Designing a minibinder for a loop and helix of a Clp protease subunit

The lone tryptophan of the ATP-dependent Clp protease proteolytic subunit from Streptacidiphilus sits on a helix that mixes nonpolar and acidic side chains. That helix and the proline-rich loop before it form our target site. All structures and outcomes here are computed predictions, not laboratory measurements.

The target sequence is: MPTDRLRDPFREQLLEQRVVTLTGPLDDTACAEAAAELLHLDRADPGRELSLYLNSSGGALTPLLGLVDVVRSLACPVQTVCLGHAERTAAVLLAVGTPGRRVVMPQARLLLAHPSPETEPDGHPLAAEELMHHADSWERRLRAVEALLAEVTGTSVERVRHDLEHGLAMGAEQAVGYGLADTIGRRPPNG

The starting binder, with 63 residues and two helices, is: MSEKEKIRAEFMKKLWEELMKEVMEVRRLYRETGDRERALKIVEELSKDFYREAQEFDKKLAQ

This is the structural model for those sequences.
Amino acid sequence: MPTDRLRDPFREQLLEQRVVTLTGPLDDTACAEAAAELLHLDRADPGRELSLYLNSSGGALTPLLGLVDVVRSLACPVQTVCLGHAERTAAVLLAVGTPGRRVVMPQARLLLAHPSPETEPDGHPLAAEELMHHADSWERRLRAVEALLAEVTGTSVERVRHDLEHGLAMGAEQAVGYGLADTIGRRPPNG
Amino acid sequence: MSEKEKIRAEFMKKLWEELMKEVMEVRRLYRETGDRERALKIVEELSKDFYREAQEFDKKLAQ
Repeated sequence: MPTDRLRDPFREQLLEQRVVTLTGPLDDTACAEAAAELLHLDRADPGRELSLYLNSSGGALTPLLGLVDVVRSLACPVQTVCLGHAERTAAVLLAVGTPGRRVVMPQARLLLAHPSPETEPDGHPLAAEELMHHADSWERRLRAVEALLAEVTGTSVERVRHDLEHGLAMGAEQAVGYGLADTIGRRPPNG
Repeated sequence: MSEKEKIRAEFMKKLWEELMKEVMEVRRLYRETGDRERALKIVEELSKDFYREAQEFDKKLAQ
């Protein structure tokens, strides 16, 4: 399947500058395309910084966790930049950038909250055992996100769990104080 | 998507999320007590309530 994102002239210019963008929903397609772009850039010039620009309300956990695995596997340092907003799973992507290279723009807004469960029933009631299986799978993924956020922010797992359950909205200064980012930027890199 | 379809989608999303949180709590209880039969009975009732609430919402939306 051709990737229309790679054929956009503005996107190609950003890729030449080693910038991958994620704007809009973080669905399977967006995450897979970003992963491919990151892997390509990493192979083309290993060790030279990549930038991941984020402006997203997030998406489902499975595509996120796959993309996180890719980001953390790269040889290159990864700068993450939150432009307009990074919510839910997008906030996790911001935080997994290379320590010291995670940036939020001054007007950025962030939200820590549970990602939505990946599926809802298509009309037939699920059996109790199926519901327990769905909940078990969902719980395991939530625990993985909680552990990951605690690791990359330095915040306790208990605090992360609380904030995800209740929702925590933050501006740029609060996001740095929480450990989701390292600095507040004044101008987007390569903008 | 119509206004009613958006309202239904948002309601169903929240209702499903609430169900998953309730089932996670019941699953936690099952692990602590080992009472699998009780946990399954509670989850069965939660499933019935979920679909009943969904049907009631659909009736209100049709009015």

Residues numbered up to 63 below belong to the binder, and those above 100 to the target. Each step alters the working design, meaning the best so far, and its changes carry forward only if the prediction improves.

What happens with W16Q, Y30E and V43T? The variant is predicted to bind better and becomes the working design. On the first helix, W16 spreads across the target loop to L131 and hydrogen-bonds to the T119 backbone, whereas Q16 only grazes P117 and E120. On the second helix, T43 keeps valine's contacts with A128, L131 and M132. Position 30 has no lasting contact either way. These contacts do not explain the gain.

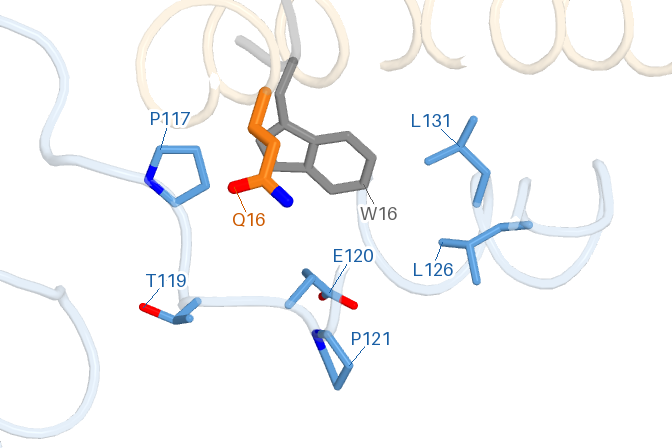
W16Q beside target P117, T119, E120 and L131, with the old side chain gray, the new one orange and target residues blue. Throughout, dashed lines are the polar contacts of just the one model drawn; a bond that most other predictions lack is treated as absent in the text.

How do E17A, M20I and S47I fare? They are predicted to improve binding, and all are kept. A17 stays against P117 but gives up a hydrogen bond to S116. I20 also keeps P117, exchanging methionine's reach to L131, A135 and W138 for H134. I47 trades serine's hydrogen bond to the L126 backbone for contact with A128 and L131, a nonpolar patch that plausibly suits isoleucine.

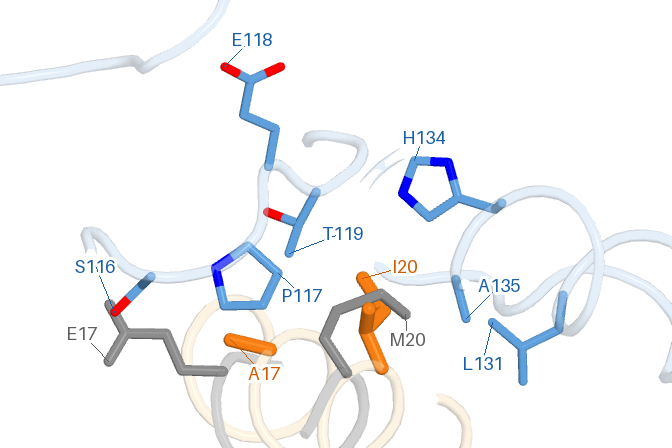
M20I and E17A near target S116, P117, L131 and H134.

What about M12Q with I20T? The pair is computed to be unfavorable and is dropped. Q12 only brushes G123, where methionine rests more fully. T20 retains P117 and H134 and adds A135, but placing a hydroxyl in these largely nonpolar surroundings may cost more than the added contact returns.

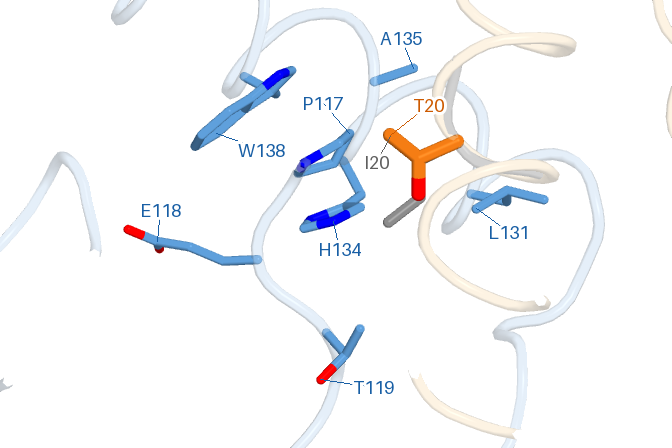
I20T among target P117, H134, A135 and W138.

Where do V23I, R31L and Y51D lead? This variant is predicted to bind far worse, so the working design stands. I23 meets L131, M132 and A135 just as valine does. L31 cannot keep arginine's salt bridge to E139, and D51 nearly loses tyrosine's contact with P125. Binder R28 takes over the bridge to E139, but lies near the target's R143, where like charges may repel.

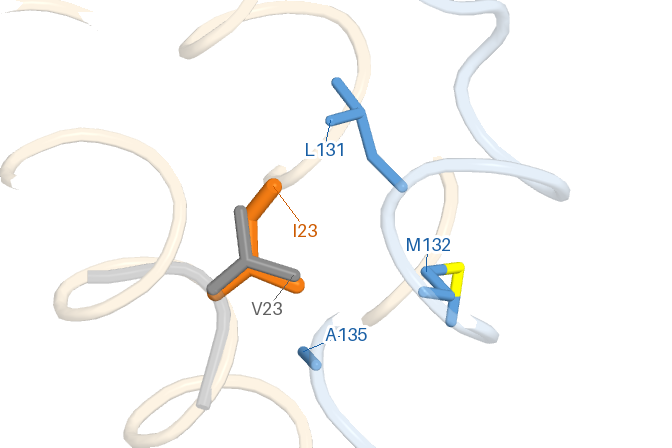
V23I beside target L131, M132 and A135.

What is the effect of R27S and I47V? They are predicted to impair binding and are set aside. R27 lies along M132 and forms a salt bridge with D136, while serine offers just a hydrogen bond to D136. The shorter V47 leaves A128 and only skims P125, L126 and L131. Lost reach at either position could account for the result.

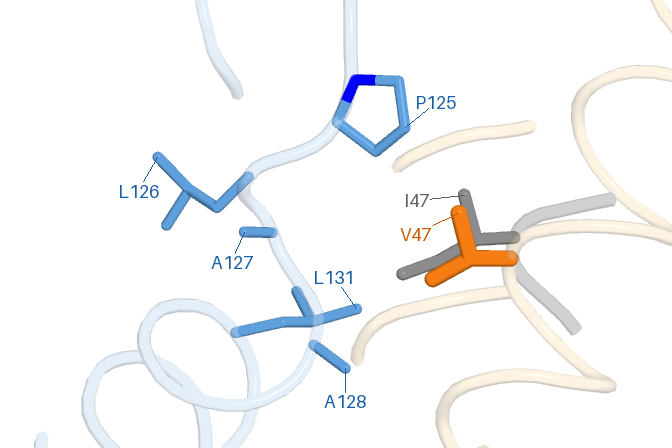
I47V near target P125, L126, A128 and L131.

How does the design respond to Q16W, L40K and F50Y? Predicted binding is about the same, and the changes are not adopted. W16 reaches L131 and hydrogen-bonds to the backbone of E118, where glutamine uses that of E120. K40 settles against E129, and Y50 keeps phenylalanine's contact with P125. Elsewhere, I20 swaps H134 for W138, K21 leaves P117 and M24 leaves W138, so gains and losses may cancel.

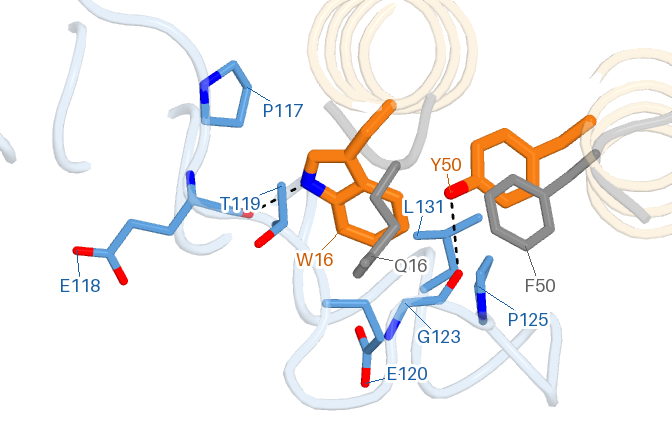
Q16W and F50Y with target E118, T119, E120, P125 and L131.

What comes of A17G, V23I and F50Y? The combination is computed to be highly unfavorable and is discarded. The old side chains touch P117, the target helix and P125, respectively, but the variant has no reliable placement to compare. Glycine may weaken the first helix, or isoleucine may crowd the space around position 23.

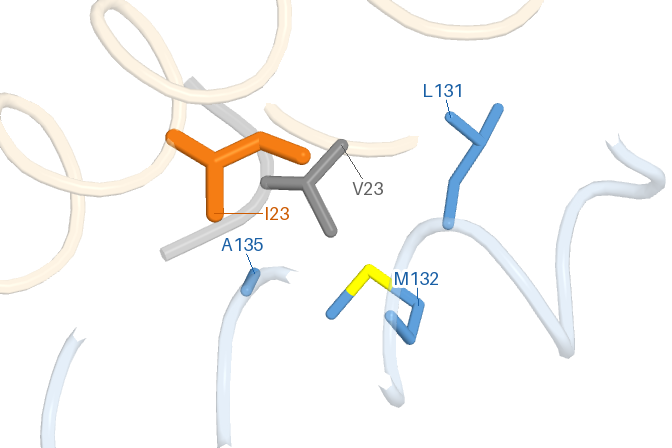
V23I with target L131, M132 and A135.

And A17E together with R36H? This pair is predicted to improve binding and joins the working design. Glutamate extends beyond alanine's contact with P117 to S116 and T119, polar neighbors that may suit it. H36 gives up arginine's salt bridge to E129 and leans on M132. Meanwhile, I20 gains T119 and L40 gains E129. Neither change can be credited separately.

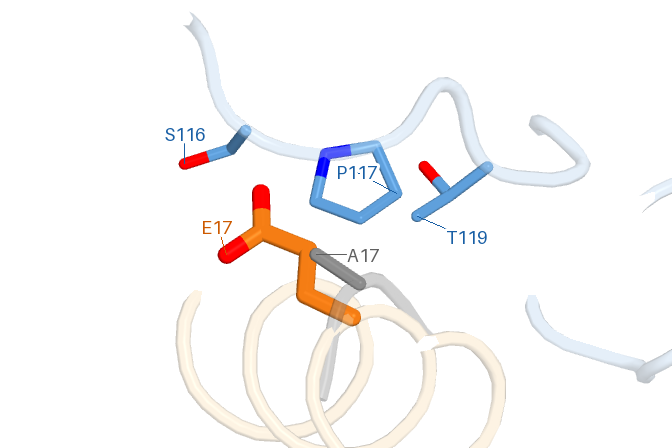
A17E beside target S116, P117 and T119.

What do I20L, F50Y and Y51G do? They are predicted to impair binding severely and are not kept. L20 exchanges T119 for A135. Positions 50 and 51 both lose P125, as does the unchanged L19. Aromatic rings often sit well against proline, so losing this cluster is a plausible cause.

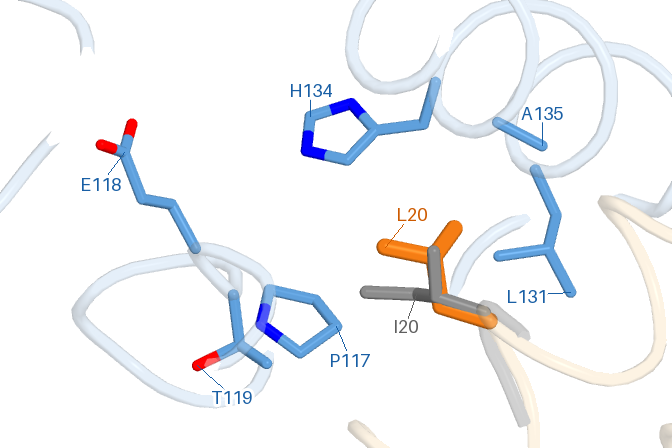
I20L among target P117, T119, H134 and A135.

How do Q16W, I20M and I47N compare with the working design? The variant is predicted to bind worse and is left behind. W16 covers more of the loop but lacks glutamine's hydrogen bond to E120. M20 reaches A135 and W138 while leaving T119, and N47 trades A128 for a hydrogen bond to the L126 backbone. Broader contact does not guarantee a better prediction.

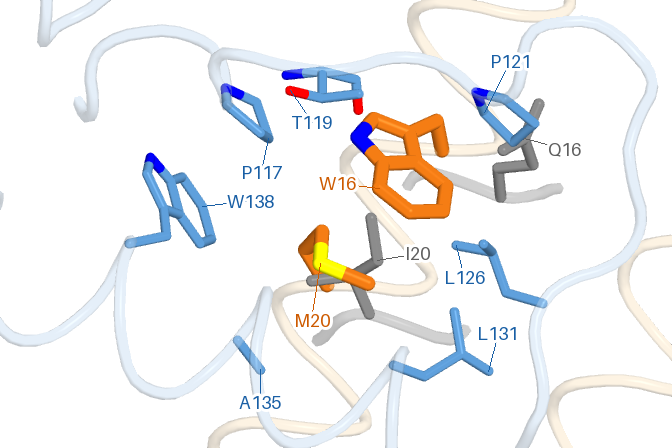
Q16W and I20M near target P117, P121, L126, A135 and W138.

What if Q16W comes with K13D? This step is computed to be unfavorable, so K13 and Q16 remain. D13 loses lysine's faint touch on T119 and adds negative charge near an acidic loop. W16 spreads widely and bonds to the E118 backbone, but E17 loses S116, L19 loses P125 and I20 loses T119. The bulky ring may gain ground at its neighbors' expense.

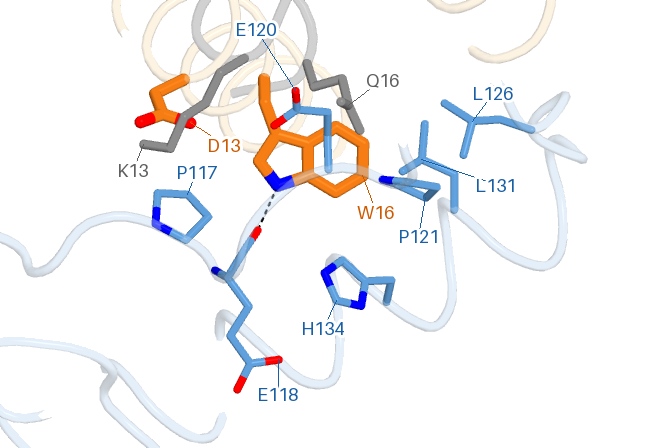
Q16W and K13D with target P117, E118, E120, L126 and H134.

What follows from E17D, I20T and R27M? The variant is predicted to bind much worse and is dropped. No dependable bound arrangement emerges, leaving the old contacts as the only guide. Methionine cannot reproduce the R27 salt bridge to D136, and the smaller side chains at 17 and 20 may fit less well around P117 and T119.

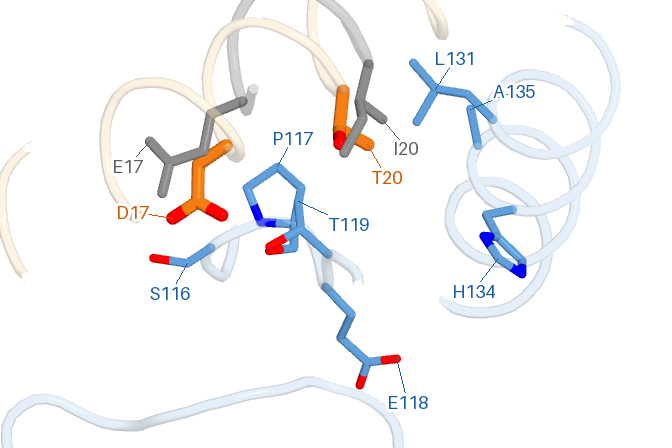
I20T and E17D near target S116, P117, T119 and H134.

How about E17H, R31V and Y51E? Together they are computed to be strongly unfavorable, and none carries forward. H17 keeps S116 and P117 and bonds to the P117 backbone, though it leaves T119. V31 loses the bridge to E139, and E51 loses P125. As in the earlier step that alters both 31 and 51, the binder also grows more negative opposite an acidic site, which may add to the cost.

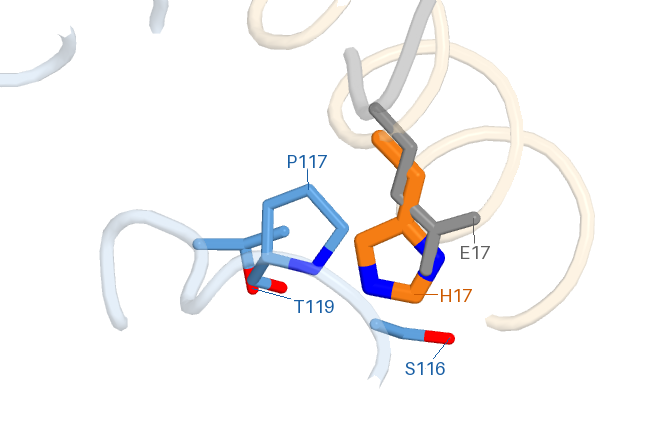
E17H beside target S116, P117 and T119.

What results from R27G, H36K and E44D? They are predicted to impair binding greatly, and the working design holds. G27 loses D136 and scarcely reaches M132, while K36 loses histidine's contact with that methionine. Position 44 stays at the fringe of A128. The binder shifts on the target, which suggests that the lost contacts help to position it.

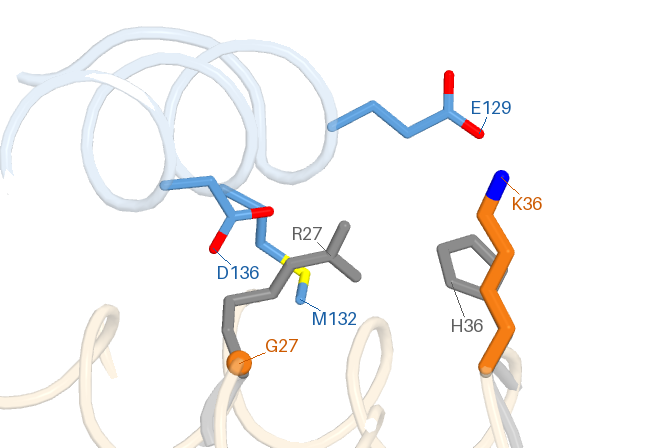
R27G and H36K near target E129, M132 and D136.

Where do V23I, M24N and L40W take the design? It is predicted to bind far worse, with no trustworthy placement, and the changes are discarded. M24 normally lies across A135, W138 and E139, a surface that short, polar asparagine may cover poorly. Extra bulk at 23, facing the target helix, or at 40, beside E129, could also interfere.

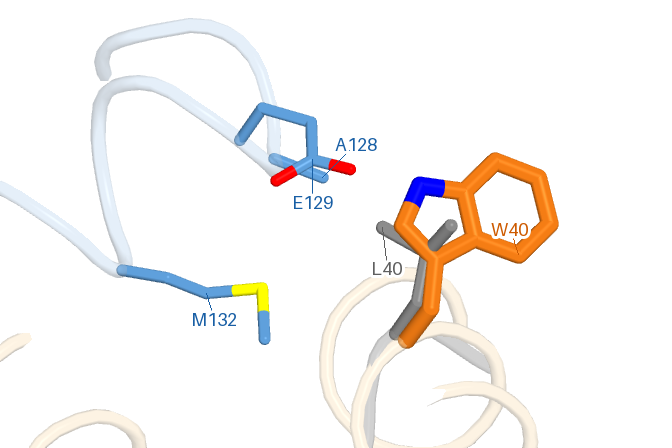
L40W laid onto the earlier design's pose, beside target A128, E129 and M132.

What happens with E17L, E30D and T43N? The set is computed to be very unfavorable and is not retained. Its bound position is too uncertain to read contacts from. Leucine removes a polar group beside S116 and T119, and asparagine may fit A128 and M132 less well than threonine. E30 only grazes M132, so it offers little clue.

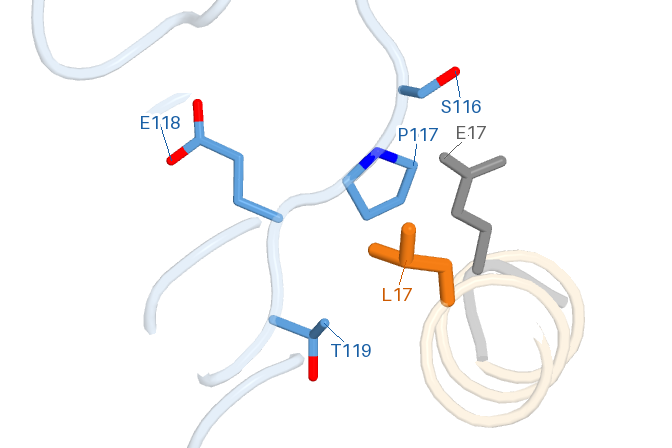
E17L with target S116, P117, E118 and T119.

The best design overall carries W16Q, M20I, Y30E, R36H, V43T and S47I, with position 17 back at its original glutamate. It is predicted to bind far better than the start, through a confidently modelled interface.

Its sequence is: MSEKEKIRAEFMKKLQEELIKEVMEVRRLERETGDHERALKITEELIKDFYREAQEFDKKLAQ

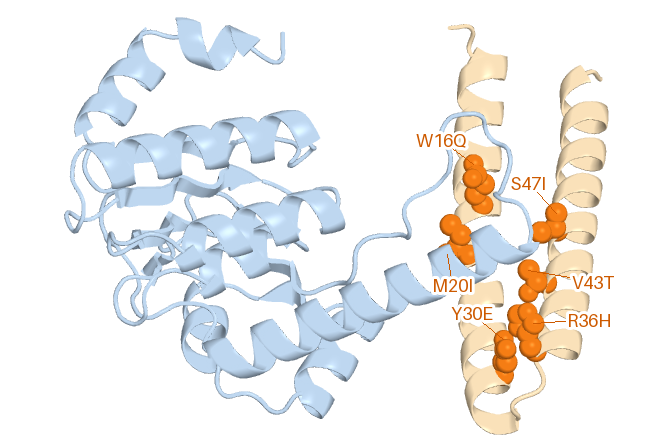
The whole final complex, with the target pale blue, the binder pale orange and side chains that differ from the start as orange spheres.

What, then, does this target want? Because the changes come in groups, preferences at single positions are inferences. Along the target loop, the predictions favor polar side chains with some reach: glutamine at binder position 16 for the E120 backbone, and glutamate at 17 beside S116 and T119, although alanine is tolerated there. They also favor isoleucine at 20, between P117 and H134, and aromatic rings at 50 and 51 joining L19 around P125.

Along the target helix, the predictions favor nonpolar V23, M24 and I47 over the surface from A128 to W138, with H36 and T43 beside M132 and arginines at 27 and 31 pairing with D136 and E139. They give no reason to restore tryptophan at 16. They weigh against combinations that enlarge V23, put glycine into either helix, place threonine at 20, strip the ring from 51 or remove either of those arginines.